# Mutating a minibinder against the THP3 homolog C2A9.11c

The target was the PCI domain of the THP3 homolog C2A9.11c from Schizosaccharomyces pombe.

Target sequence: DVGEYNQCQTQLFHLYSFGIPGNTKEFLAYRILYMLFTKNRSEMNSLLANLKEEDKTNAAVTHALEVRSAMATGDYYKFFHLYLVAPNMGGYLMDLFIERERVQAMIMMCKAYRPSLTMEFLANTLAFEEMEDCVNFFRSCNAVYDSKDPNRILMKESTDRFEKCMK

Starting binder: MTREELKQEYLDALQEAYDAFEALRAELKEMRKNAKSFKSKAERRQAIIDWFERLNARLDAVEAIIERFS

Modelled complex:
């Protein structure tokens, strides 16, 4: 196909395909993740409308689109899995909105589970790498603990606490 | 302007964009490597936001190059 394009457009296409900066798809994926952080629906819709089929075969772009889908459907298990397996620097950028998504997930879980869940289960489900961060997260949201077992968070009783923690 | 001059202008502009993207990639890698040097989570968040705004500006500049020379 190269011979069918004018010289300038062919060279520009080659530079996009190989060159700027060798990972233009990686940067496209970062743009998608940032729009998820800012909740900019207008720019996201515009970006999605202009996606090429070749963009959709790139692993980083596919990952970012899966993150979008998991967020839209409330699939917090998939969202946190995607966070842990994010390619390149995607996970570092997802840190911008990970706590927002943790609070949203807790609101859903507080409605779905009874009577309580262990701190270990919650740390794993919400993708905390350090238990200290998990404990700090629940403390910052003023979660309600089982009076006889400090390792368990009461679901029904904590619902209002996580709803207030959402800003 | 001749076609050769136009072609060289395109290539120069794209090379400048390439250099800027490589600098942005290197900066992001350094921020990850030096994550503990940030004084707070808020400072780290702001650094990432600032980086992304520079990335967006460069991507917009590339789109402008394409539009100008298309």

All structures and binding effects here were computed, and would need confirming by experiment.

Round 1. Together, R32->K and W51->F were predicted to improve binding, and this design became the parent. The starting binder could not be placed reliably on the target. Now K32, on helix 1, formed a salt bridge with target E26 and lay against target M89, while F51, on helix 2, made no persistent contact. Neither mutation could be credited alone.

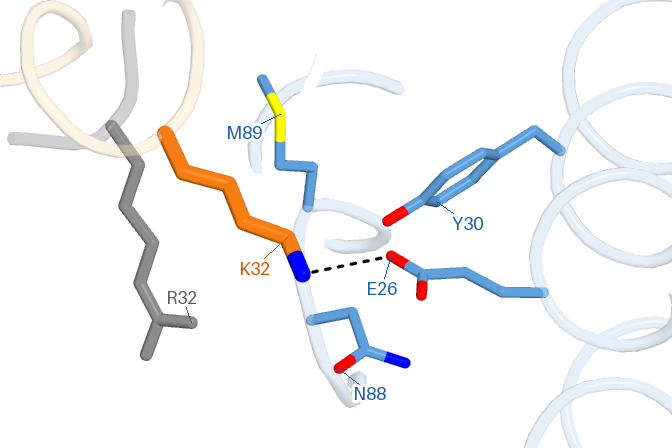
R32->K near target E26, Y30, N88 and M89, with the old binder overlaid on the new pose, the old side chain gray, the new one orange and target residues blue. Here and below, any dashes link polar atoms that lie close in one sampled model; the text follows the consensus of the predictions, so the two can differ.

Round 2. R3->K, M31->F and K32->V left predicted affinity about level, so the parent stayed. Binder position 3 kept its salt bridge to target E4, and positions 31 and 32 still touched target M89. Valine gave up the charge pair with target E26, but the binder shifted, and new helix 1 contacts with target Y5 and Q9 may have compensated.

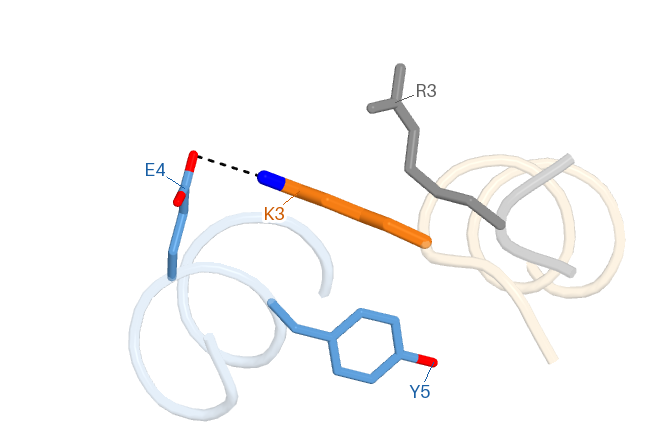
R3->K near target E4 and Y5, with the old binder overlaid on the new pose.

Round 3. With L28->I, F52->A and L55->V, the modelled interaction got stronger, and all three were carried forward. I28 still met target F27 and M89, and V55 still met target F27. A52 kept target Y34 but no longer reached Y30 or L93. Binder R25 took over the salt bridge to target E26 from K32. Trimming helix 2 may have let it seat more comfortably, though this round did not separate the mutations.

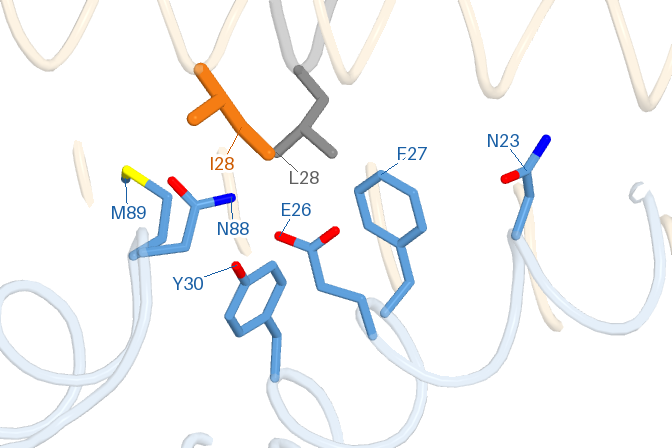
L28->I among target residues including E26, F27, Y30 and M89.

Round 4. Reverting K32->R made predicted affinity fall sharply, and lysine was retained. The parent's K32 hydrogen-bonded to target N88, whereas the arginine variant had no dependable binding mode. Since both residues are positive, the bulk or geometry of the guanidinium group was the likelier problem.

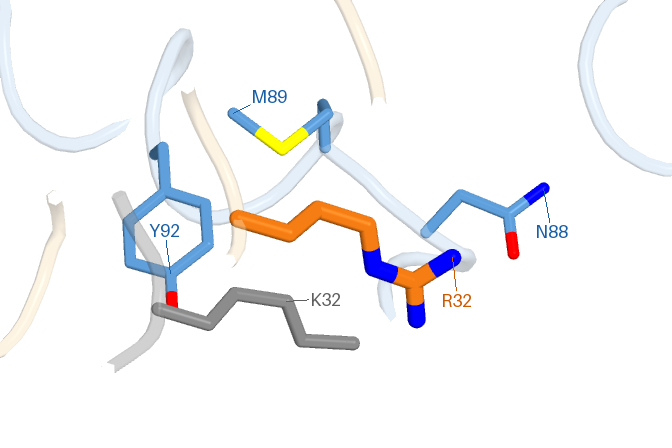
K32->R beside target N88, M89 and Y92.

Round 5. N56->D gave a poorer predicted binder and was dropped. On helix 2, N56 hydrogen-bonded to target R31. Aspartate kept the backbone hydrogen bond and formed a salt bridge with that arginine. Elsewhere, however, binder R25 lost its pairing with target E26, and binder E4 approached the like-charged target E4. These costs may have outweighed the new charge pair.

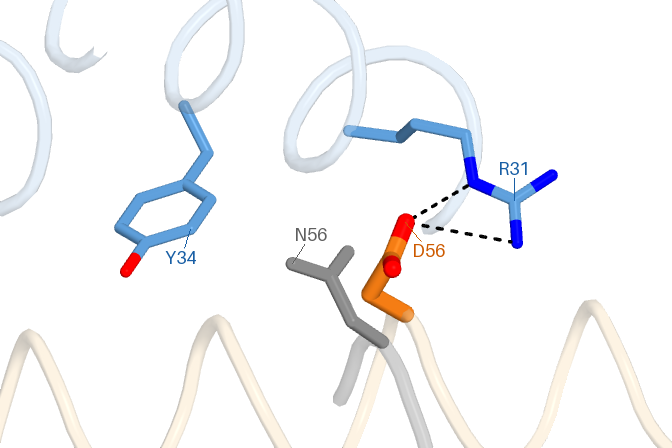
N56->D beside target R31 and Y34.

Round 6. A52->F was predicted to impair binding severely, so alanine stayed. The restored ring reached target Y30 and L93 as well as Y34, but the binder moved and its F21 left target T24 and F27. This isolated one change from round 3, and suggested that a small residue here let the rest of the interface fit.

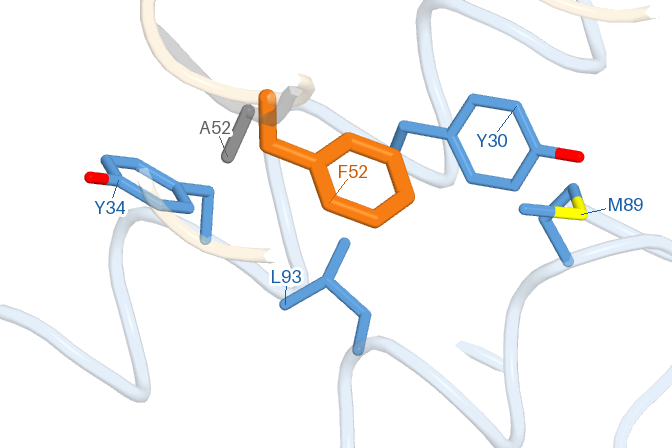
A52->F among target Y30, Y34, M89 and L93.

Round 7. R58->Y made predicted affinity rise sharply and gave the next parent. The arginine on helix 2 had no lasting partner, whereas tyrosine rested against target F27. Binder V55 also gained target Y30, although R25 lost its contacts with target E26 and F27. An aromatic ring probably covered the target's phenylalanine better than a flexible, charged chain could.

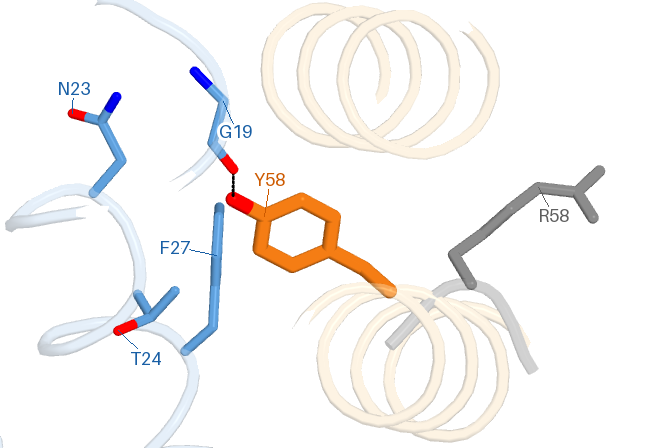
R58->Y near target G19, N23, T24 and F27.

Round 8. E53->N made little difference to predicted binding and was not adopted. Glutamate had lain against target Y34 and hydrogen-bonded to it, while the shorter asparagine only grazed the ring. The binder shifted, bringing its L14 and Q15 onto target P21. Either the hydrogen bond was worth little or the new packing offset its loss.

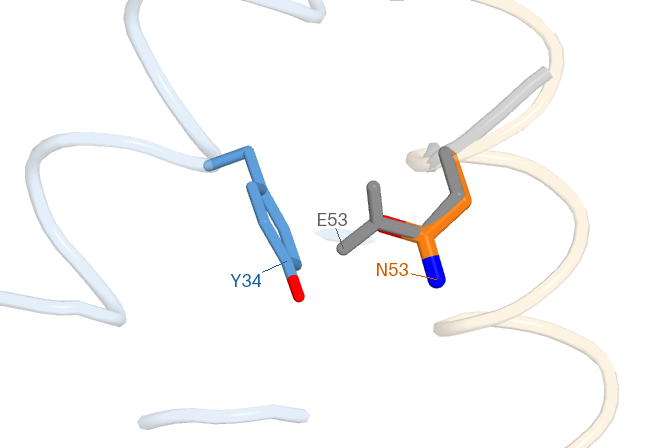
E53->N beside target Y34.

Round 9. Combining F21->I, R44->L and F51->W produced a far poorer predicted binder, which was discarded. In the parent, F21 touched target N23 and F27, R44 lay along target Y92 and paired with D95, and F51 sat against target Y30 and M89. The variant had no trustworthy placement, so its contacts could not show which mutation was responsible.

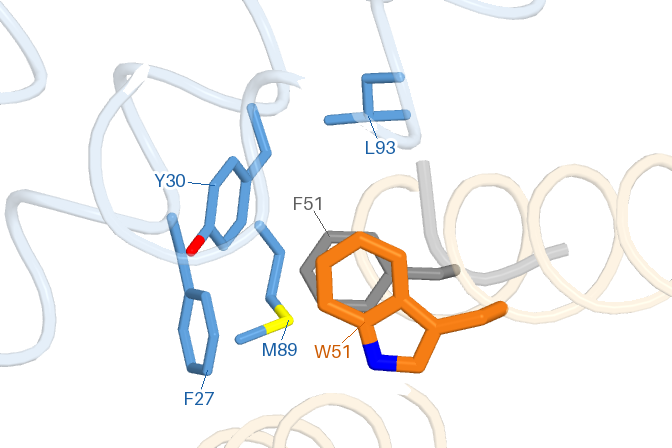
F51->W among target F27, Y30, M89 and L93.

Round 10. The modelled interaction got much weaker with Y10->I, I48->Y and Y58->W, and none was kept. Binder position 10 moved from target L12 to C8, and W58 added target T24 to its F27 contact. Y48 kept target Y92 but traded L93 and L96 for M89. Losing isoleucine's fit against those leucines was one plausible cost, though it was not tested alone.

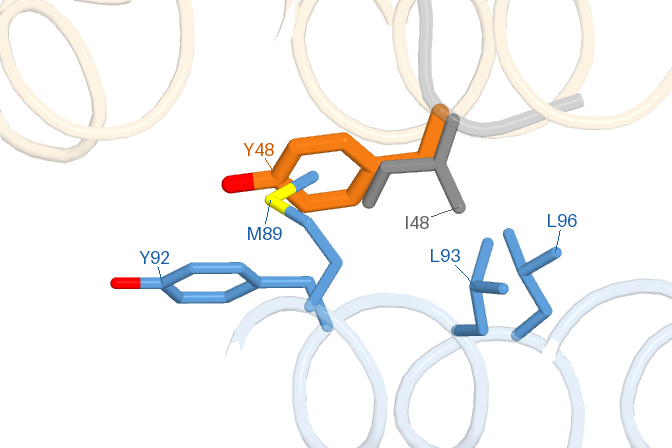
I48->Y among target M89, Y92, L93 and L96.

Round 11. Y18->F, I49->Y and N56->E were predicted to impair binding greatly, leaving the parent in place. Binder Y18 had contacted target L15 and F18, I49 had touched target L96, and N56 had hydrogen-bonded to target R31. The variant removed a hydroxyl, enlarged a hydrophobic residue and added a charge all at once, and no reliable complex emerged to distinguish their effects.

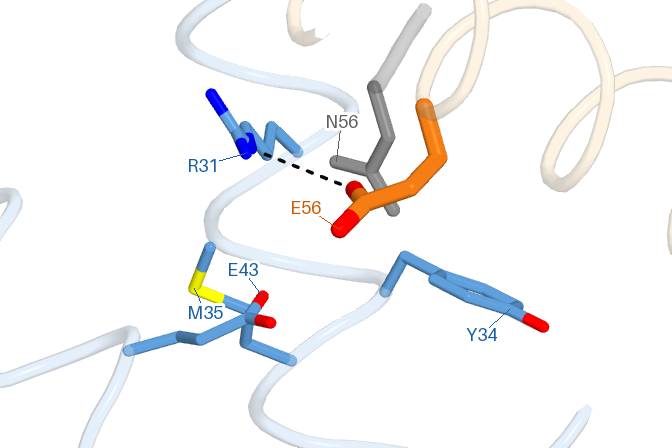
N56->E near target R31, Y34, M35 and E43.

Round 12. After I66->K, predicted affinity was essentially unchanged, and isoleucine was retained. Neither side chain held a contact with the target from this spot near the end of helix 2, which probably explained why a charge was tolerated.

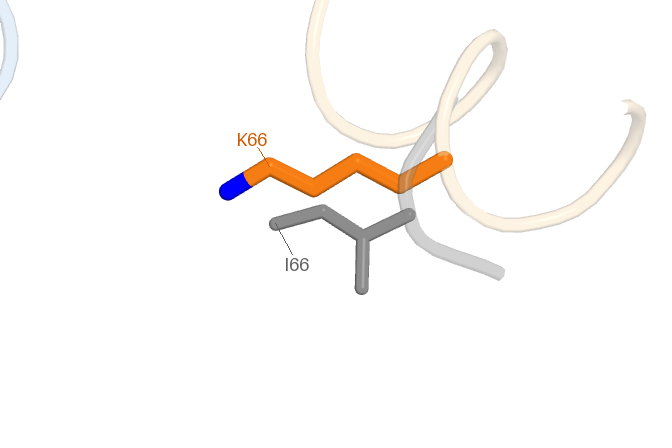
I66->K, with no target residue close enough to draw.

Round 13. The L59->I variant was expected to be a weaker binder and was set aside. Leucine spanned target T24, F27 and R31, while isoleucine missed T24. Target R31 also lost its backbone hydrogen bond with binder N56 and its salt bridge with binder E63. Branching closer to the backbone seemed to disturb both the packing and the neighbouring polar contacts.

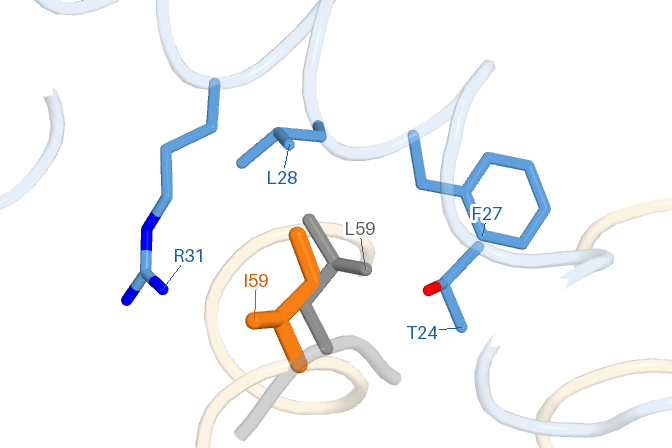
L59->I among target T24, F27, L28 and R31.

Round 14. Predicted affinity fell steeply with R44->N, so arginine stayed. Its long chain had lain against target Y92 while its charged tip paired with target D95. Short, neutral asparagine did neither, and the binder moved, suggesting that R44 anchored this end of helix 2.

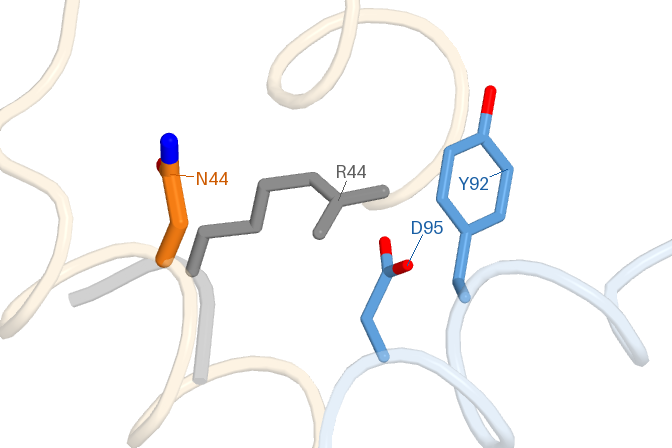
R44->N beside target Y92 and D95.

Round 15. V55->I probably weakened the modelled interaction and was not kept. Both residues touched target F27 and Y30, but with isoleucine the binder repositioned, and helix 1 exchanged contacts at target C8 and L15 for others at F18 and I20. The extra carbon may have been hard to accommodate.

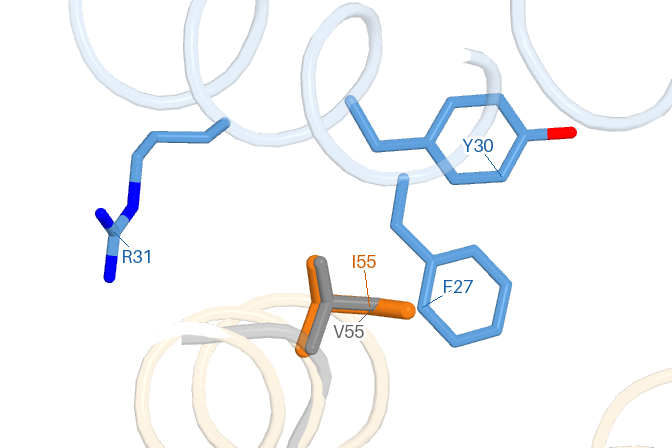
V55->I beside target F27, Y30 and R31.

Round 16. V55->M gave a much poorer predicted binder and was rejected. Methionine kept target F27 and Y30 and extended to R31, while binder L11 and Y18 lost target C8 and L15, respectively. Taken with round 15, this suggested that the space beside the target's rings suited compact valine better than a larger residue.

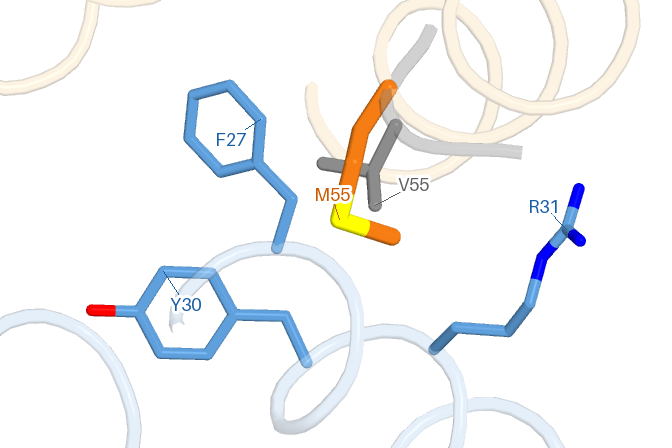
V55->M beside target F27, Y30 and R31.

Round 17. F21->I on its own was predicted to improve binding, and it was kept. Isoleucine held on to target F27 but let go of N23. The binder shifted, with helix 1 leaving target C8 and L15 and setting its L14, Q15 and Y18 against target P21. The smaller side chain may have allowed this seating. The predicted loss in round 9 therefore depended on R44->L, F51->W or both, perhaps in combination with this mutation.

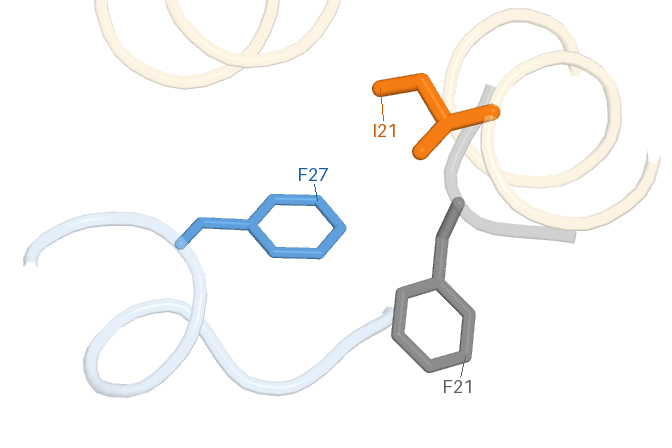
F21->I beside target F27, with the old binder overlaid on the new pose.

The round 17 design was the best overall, with a confidently modelled interface and far stronger predicted binding than the start. It carried F21->I, L28->I, R32->K, W51->F, F52->A, L55->V and R58->Y.

Final binder: MTREELKQEYLDALQEAYDAIEALRAEIKEMKKNAKSFKSKAERRQAIIDFAERVNAYLDAVEAIIERFS

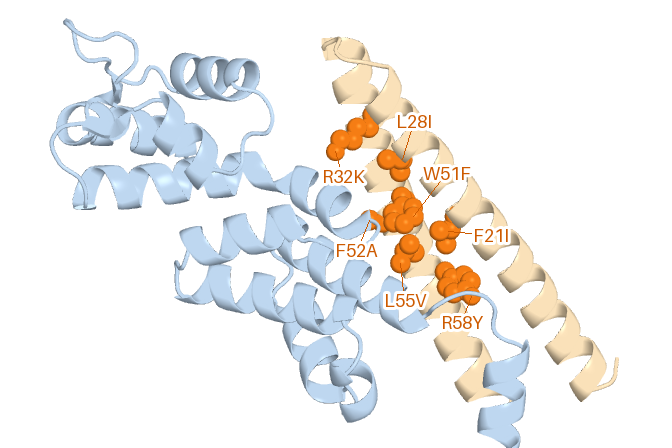
The final complex, with the target pale blue, the binder pale orange and side chains that differ from the start shown as orange spheres.

The predictions favored a closely fitted hydrophobic face. Target F27 was covered by binder Y18, I21, V55, Y58 and L59, and single mutations supported isoleucine at 21, valine at 55, tyrosine at 58 and leucine at 59. In the final complex, Y58 also hydrogen-bonded to the backbone of target P21. Further along, a small A52 suited target Y34. Binder I28, I48 and F51 covered the patch formed by target M89, Y92, L93 and L96, though none was tested alone.

Around that face, the predictions favored arginine at binder position 44 to pair with target D95, neutral asparagine at 56 opposite target R31, and lysine over arginine at 32. They argued against swapping R44 for a short neutral residue, making position 56 acidic, or adding bulk at 52 or 55, where even side chains that reached more of the target lowered predicted affinity.